Nanobody substitutions against a PTS sugar transporter subunit IIA

The target was PTS sugar transporter subunit IIA from a Phycisphaerae bacterium, possibly a single domain of the protein.

Target sequence: MTELTEYLTPERVVVLKSVTKADALGELVDVLVATDGGVSAEELIKEVWKREDLMSTGIGNGLAIPHVRMSGIRLAAMVVGVSRAGIDDYESLDKKPVHIIVLIAAPEGAHETYIRMLAKVADVLKEDTLRQAAIEADEPATIHRILTEGKA

Starting nanobody, numbered sequentially along the chain: QVQLQESGGGLVQAGGSLRLSCTVSGRTSSDFYLGWFRQAAGKGREFVAAMSWSDGGAYHTDSVKGRFTISKDSAKNTMYLQMNSLKPEDTAVYYCAHSELMPVLLEGANISNWGQGTQVTVSS

Computed backbone of the complex, before any changes:
Amino acid sequence: MTELTEYLTPERVVVLKSVTKADALGELVDVLVATDGGVSAEELIKEVWKREDLMSTGIGNGLAIPHVRMSGIRLAAMVVGVSRAGIDDYESLDKKPVHIIVLIAAPEGAHETYIRMLAKVADVLKEDTLRQAAIEADEPATIHRILTEGKA
Amino acid sequence: QVQLQESGGGLVQAGGSLRLSCTVSGRTSSDFYLGWFRQAAGKGREFVAAMSWSDGGAYHTDSVKGRFTISKDSAKNTMYLQMNSLKPEDTAVYYCAHSELMPVLLEGANISNWGQGTQVTVSS
């Protein structure tokens, strides 16, 4: 089991239907809002874009980690979206398509928790075999198992 | 553009302490992240600790938690790594790294701004 088990529930993993950055981020925000009734979708997407407009969170190796801290969030949340085809307009440091998007939303002031969540995501997804297995999986349950069990 | 200069490495006996420094210069945003990495002989670079410059949020990898402390002095534009209770396994070249994105430091693969490294050798 990876430490992502603590943060990632099965209902917060999706296979993305979107082919653009904007639609993919909207899809992930909708998942978070559907599973956390205290969060405004309009507020969350606004804050995500405010952060993305400073600098894209495409960090390379097919991974992007859009992340926000905002006052409307009571409990830190993680949503994972996977695109086998890749999202070409998600600017990434290595100029390659983004295949895995991990949205992290945390309460304002939760600095240590927030950085810990980022660190756990990065630790799991730095493994090439896990990333490729997650990208090639066809179903959210399979992706969740790969990420939480740490096995292709 | 951003320049990083490490200092403070050396030879120390097991159980001893060292403090590494990393001075940041050049143009940077008002909000950025600094990290420490290390590379033992024959291994890849390994994340040690990172911090947010603006809010002081810090993270240490489990193998150094409780022994190493990342900190800063904003007036000197310097980040530190206080290393206590050193073990032979801590022997490595230690690197300072900079990024505009914390996830880049934590993932480690696409960091473009590195210092030149400083050798830490812990004798048994």

All structures and binding effects described here were computed, not measured.

1. The A109T substitution in CDR3 increased predicted affinity. The binder's Ala109 had only grazed Asn61, in a target loop, whereas Thr109 formed a hydrogen bond to it. Giving this polar neighbor a hydroxyl partner probably explained the gain. Elsewhere, binder Glu107 gained contact with target Lys126, and binder Asn110 lost its packing on target Leu93. This candidate became the baseline.

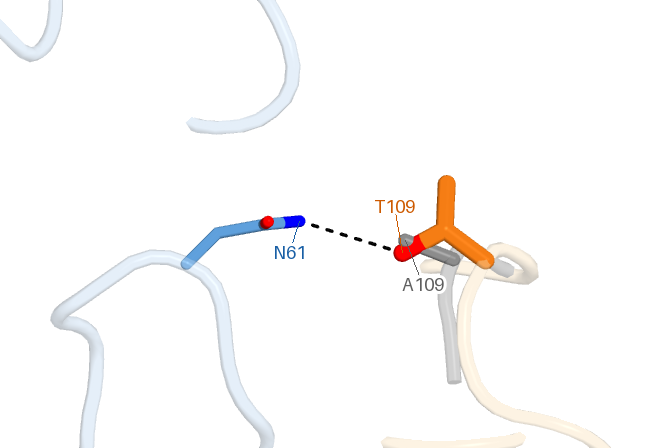
A109T beside target Asn61, with the old side chain in gray, the new one in orange and target residues in blue. Throughout, dashed lines are the polar contacts of just the one model drawn; the discussion ignores those that don't recur across predictions.

2. With S99D in CDR3, predicted affinity was essentially unchanged. Ser99 had no stable target contact, and Asp99 only brushed target Met55. The pose shifted: the salt bridge to target Arg69 passed from binder Asp55 to Asp31, and binder Tyr33 gained hydrogen bonds to target Arg69 and His111, while some CDR3 packing was lost. These changes may have offset one another. The baseline was kept.

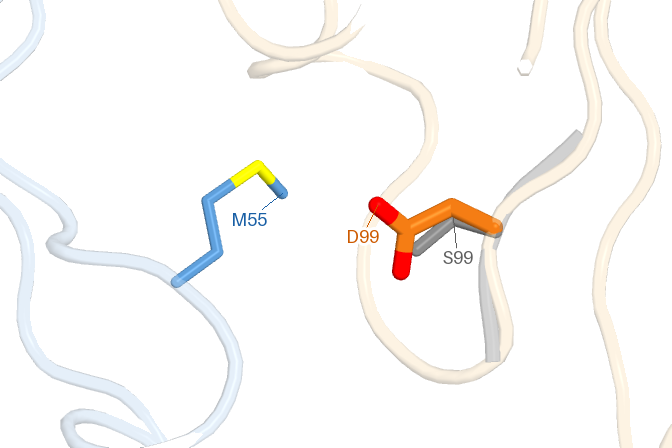
S99D near target Met55, with the old binder laid onto the new pose.

3. E107M, also in CDR3, produced a large increase in predicted affinity. Glu107 had rested against target Ile59, Ala122 and Lys126 without forming a salt bridge to the lysine. Met107 kept the Ala122 and Lys126 contacts and exchanged Ile59 for Leu63 and Leu125. A flexible, nonpolar chain likely suited this mostly hydrophobic patch better than a carboxylate, which is costly to remove from water. Binder Asp62 also moved away from the like-charged target Glu3. Met107 was carried forward.

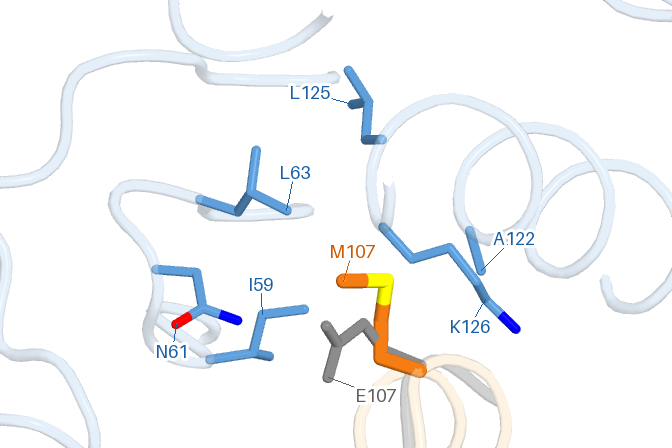
E107M among target Ile59, Leu63, Ala122, Leu125 and Lys126.

4. G57Q in CDR2 made no appreciable difference to predicted affinity. Gly57 had lain at the edge of contact with target His111 and Ile115, both helical residues, and Gln57 packed against His111. There was evidently room for a side chain, but the added contact brought no clear benefit, so the baseline stayed.

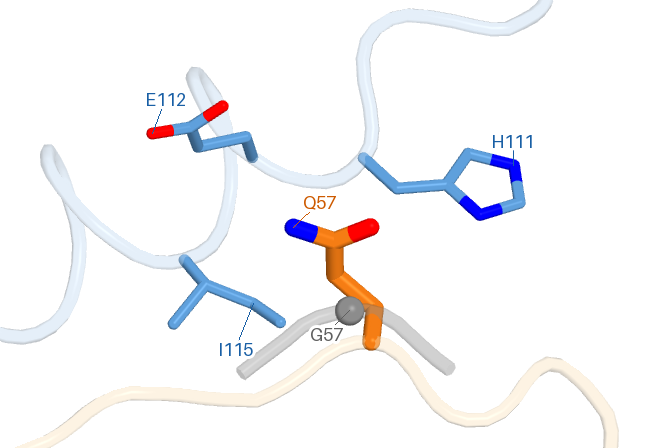
G57Q near target His111, Glu112 and Ile115.

5. After N110Q in CDR3, predicted affinity held about level. Asn110 had hydrogen-bonded to the backbone of target Ile59 and, in this baseline, packed on Leu93. The longer Gln110 lost the hydrogen bond but lay against both Leu93 and Asp94, possibly an even trade. Asn110 was retained.

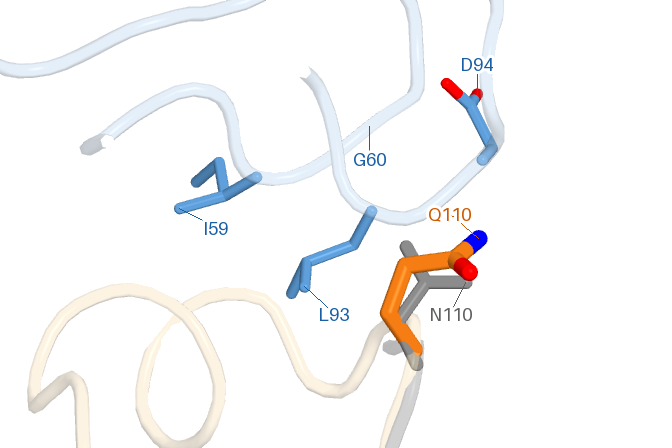
N110Q beside target Ile59, Gly60, Leu93 and Asp94.

6. Combining F32Y in CDR1 with L101N and P103A in CDR3 left predicted affinity about the same. Neither residue at binder position 32 made a stable target contact. Leu101 had packed on target Met55 and Thr57, while Asn101 only skimmed that loop and Arg51. Ala103 kept the proline's contact with target Ile59 but lost Ile65 and Leu118. The contacts did not explain why thinner packing cost so little. None of the three was adopted.

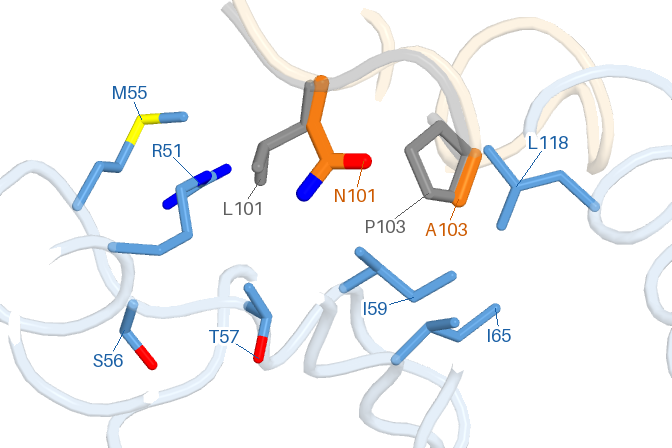
L101N and P103A with target Met55, Thr57, Ile59, Ile65 and Leu118.

7. The M107D candidate showed a large decrease in predicted affinity. Where Met107 had reached target Leu63, Ala122, Leu125 and Lys126, the short Asp107 packed only on Ile59, and binder Asp62 again approached target Glu3. Like the original glutamate, aspartate formed no salt bridge with Lys126, which supported reading this patch as a site for nonpolar packing. Met107 stayed.

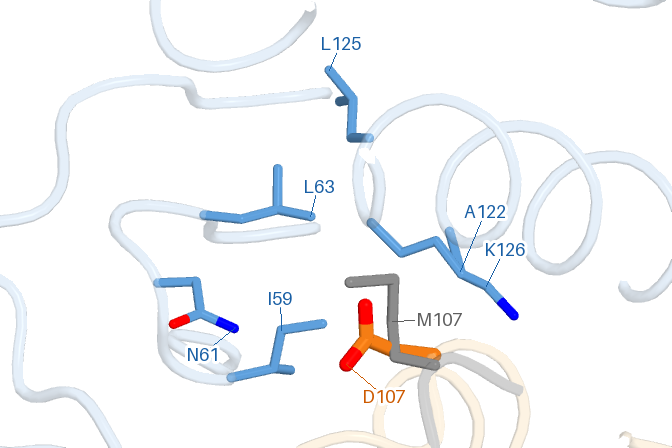
M107D among target Ile59, Leu63, Ala122, Leu125 and Lys126.

8. Predicted affinity decreased with Y59M in CDR2. The binder's Tyr59 had lain across target Ile115 and Ala119, a helical turn apart, whereas Met59 kept only Ala119. A broad aromatic ring probably covered this helix surface better than a narrow chain did. The baseline kept its tyrosine.

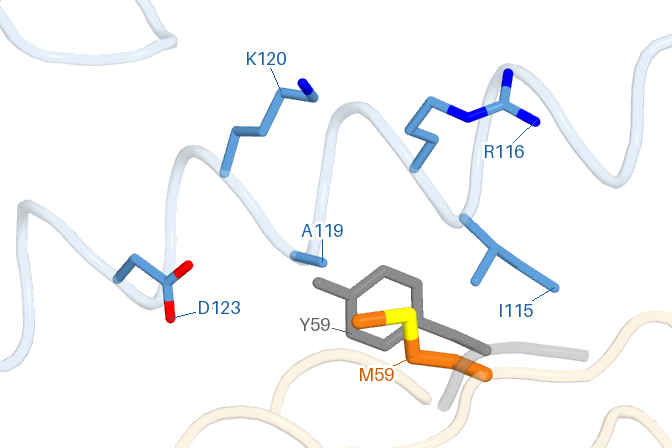
Y59M beside target Ile115, Arg116, Ala119 and Lys120.

9. Together, the CDR3 substitutions L101N, P103E and L106D decreased predicted affinity sharply, and the pose shifted. Asn101 moved from the leucine's place on target Met55 and Thr57 to Leu54. Glu103 formed a salt bridge with target Arg51 but gave up the proline's packing on Ile59, Ile65 and Leu118. Asp106 scarcely reached target Ile59, where Leu106 had packed on Leu118 and Ala119. Since L101N had been tolerated in candidate 6, the new charges on a hydrophobic face were the likelier cause, though neither was isolated. The baseline was unchanged.

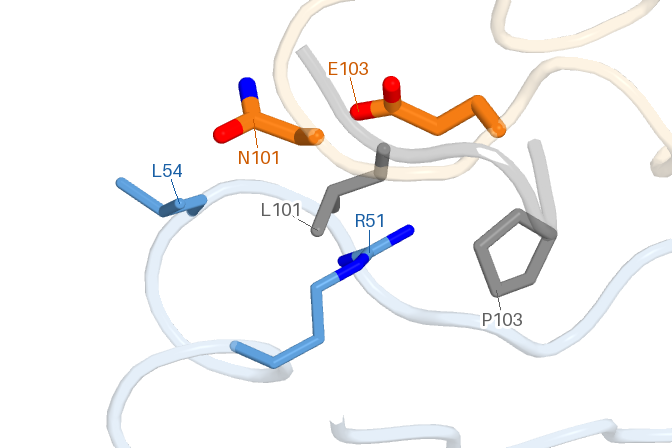
L101N and P103E near target Arg51 and Leu54, with the old binder laid onto the new pose.

10. A candidate carrying D31E in CDR1, G57Q in CDR2 and L106F in CDR3 increased predicted affinity. Binder position 31 had no stable target contact before or after, and Gln57 again packed on target His111. Phe106 kept the leucine's contacts with target Leu118 and Ala119, added Ile115 and Ala122, and made a backbone hydrogen bond to Lys126. Binder Asn110 gained a hydrogen bond to target Asn61, while binder Asp55 lost its salt bridge to target Arg69. The ring's wider coverage of the helix was a plausible explanation, as G57Q alone had been neutral, but L106F was not tested separately. All three substitutions entered the baseline.

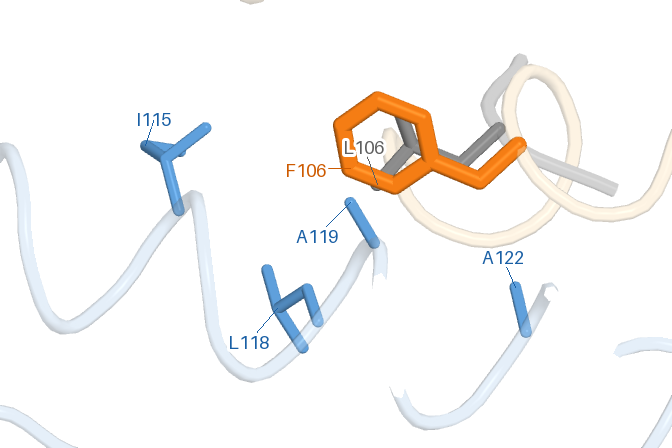
L106F against target Ile115, Leu118, Ala119 and Ala122.

11. On this baseline, S99D decreased predicted affinity. Neither Ser99 nor Asp99 held a stable target contact. Binder Asn110 lost its hydrogen bond to target Asn61, and binder Gln57 gained packing on target Glu112. The effect was presumably indirect, and the contacts did not fully explain why a substitution that was neutral in candidate 2 was costly here. Ser99 was kept.

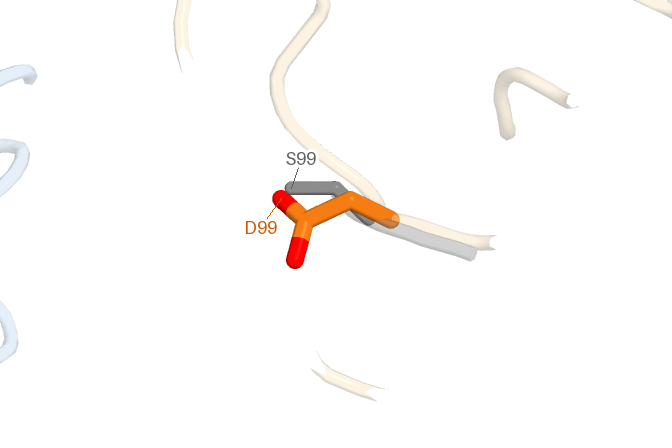
S99D, with no target residue close enough to be drawn.

12. L101G, V104P and T109A, all in CDR3, together caused a large decrease in predicted affinity. In the baseline, Leu101 packed on target Met55, Val104 packed on Ile59, and Thr109 hydrogen-bonded to Asn61. The candidate could not be placed reliably on the target, so its contacts were unknown. Losing the threonine hydroxyl may have contributed, as may the altered loop flexibility from glycine and proline. It was set aside.

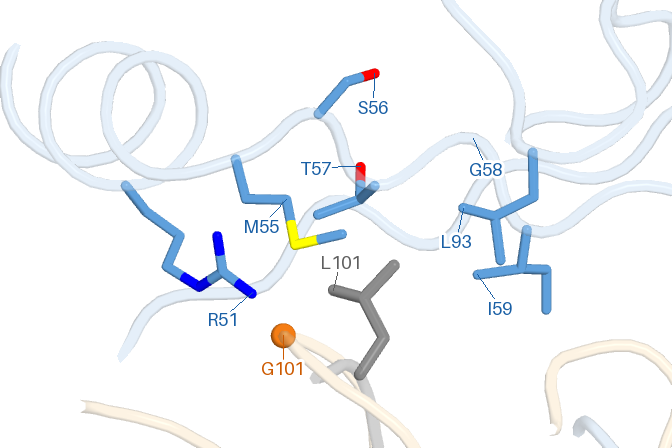
L101G near target Met55, Thr57 and Ile59, with the variant laid onto the earlier design's pose.

13. Predicted affinity decreased steeply with M102I, F106I and N110L in CDR3. Met102 had packed on target Ile115, but Ile102 only brushed Tyr114. Ile106 kept target Ile115 and Leu118 while losing Ala119, Ala122 and the backbone hydrogen bond to Lys126. Leu110 lay on target Leu93 and Asp94 without the asparagine's hydrogen bonds to Ile59 and Asn61. All the new side chains were nonpolar, suggesting that shape and hydrogen bonding mattered too, although the individual effects could not be separated. The baseline stood.

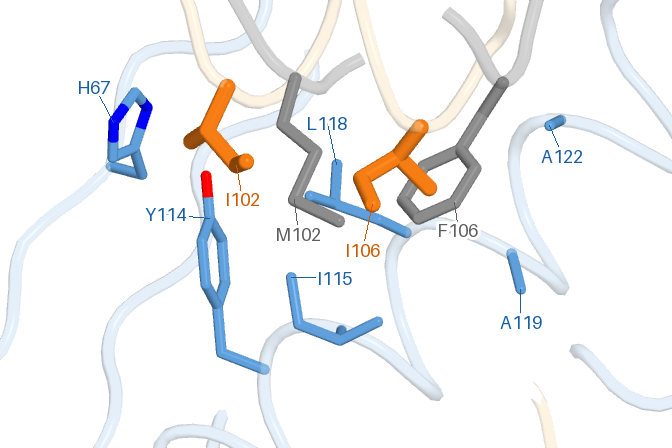
F106I and M102I near target Tyr114, Ile115, Leu118, Ala119 and Ala122.

14. The CDR3 combination of F106S, M107Y and N110R also brought a large decrease in predicted affinity, and no dependable pose emerged. It replaced both Phe106 and Met107, which had covered the target's helical surface from Ile115 to Lys126, along with the loop-binding Asn110. Serine may have been too small, and tyrosine or arginine too bulky, but no single cause could be assigned. None was carried forward.

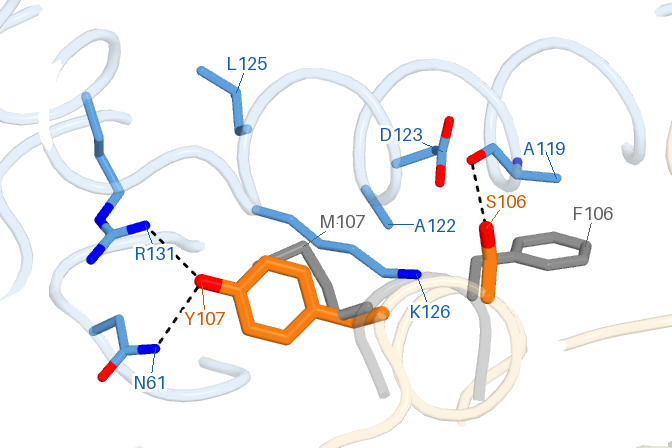
M107Y and F106S near target Asn61, Ala119, Ala122, Leu125 and Lys126.

15. E100D in CDR3 had little effect on predicted affinity. Glu100 and Asp100 both packed on target Met55, so shortening the side chain preserved the charge and the contact. Glu100 remained in the baseline.

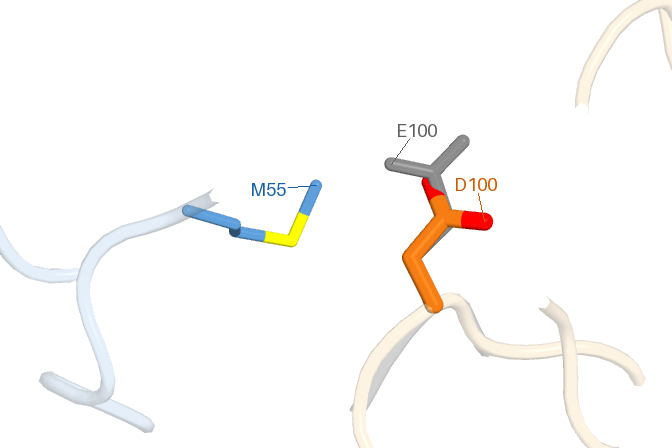
E100D beside target Met55.

16. With F106R, predicted affinity decreased greatly. Arg106 still packed on target Leu118 and Ala119 and gained a salt bridge with Asp123. However, it lost the phenylalanine's contacts with Ile115 and Ala122 and the backbone hydrogen bond to Lys126, and neighboring binder Met107 came away from target Leu125. An ion pair apparently could not make up for the lost nonpolar coverage. Phe106 was retained.

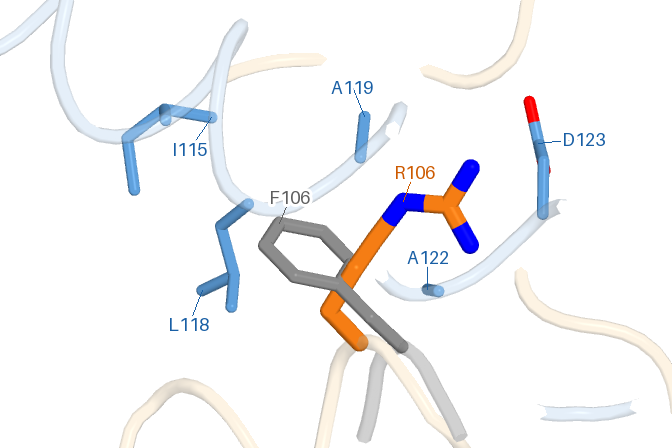
F106R with target Ile115, Leu118, Ala119, Ala122 and Asp123.

The best design overall was candidate 10, carrying D31E, G57Q, L106F, E107M and A109T. Its predicted affinity was far higher than that of the starting nanobody, and its interface was modelled with confidence.

Final sequence: QVQLQESGGGLVQAGGSLRLSCTVSGRTSSEFYLGWFRQAAGKGREFVAAMSWSDGQAYHTDSVKGRFTISKDSAKNTMYLQMNSLKPEDTAVYYCAHSELMPVLFMGTNISNWGQGTQVTVSS

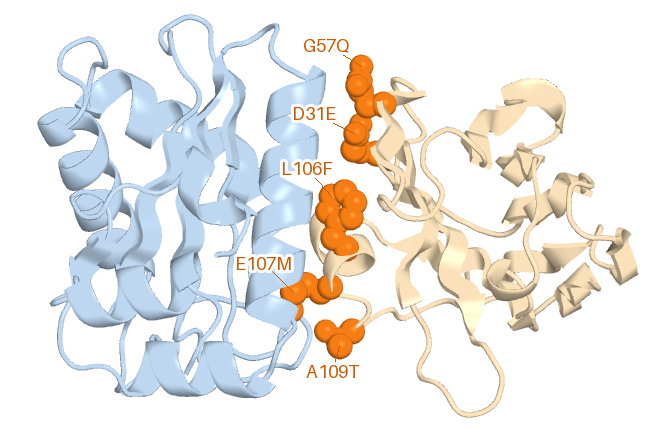
The whole final complex, with the target in pale blue, the binder in pale orange and side chains that differ from the start as orange spheres.

Overall, the predictions favored well-fitted nonpolar side chains against the target's Ile115, Leu118, Ala119, Ala122, Leu125 and Leu63. The clearest preference was for methionine at binder position 107, alongside phenylalanine at 106 and tyrosine at 59. At the target loop containing Ile59 and Asn61, they favored a small hydrogen-bonding residue, Thr109. Binder Asn110 also bonded there, though glutamine had served about as well on an earlier baseline. Binder Met102 and Val104 added packing but were never varied alone, while positions 57 and 100, and 101 and 103 together, tolerated some change.

The predictions disfavored acidic residues at binder position 107, arginine at 106, methionine at 59 and, in the final background, aspartate at 99. Most candidates that replaced several contacting CDR3 residues at once also fared poorly. Above all, the models argued against trading hydrophobic packing for charge, even when the charge found a salt bridge.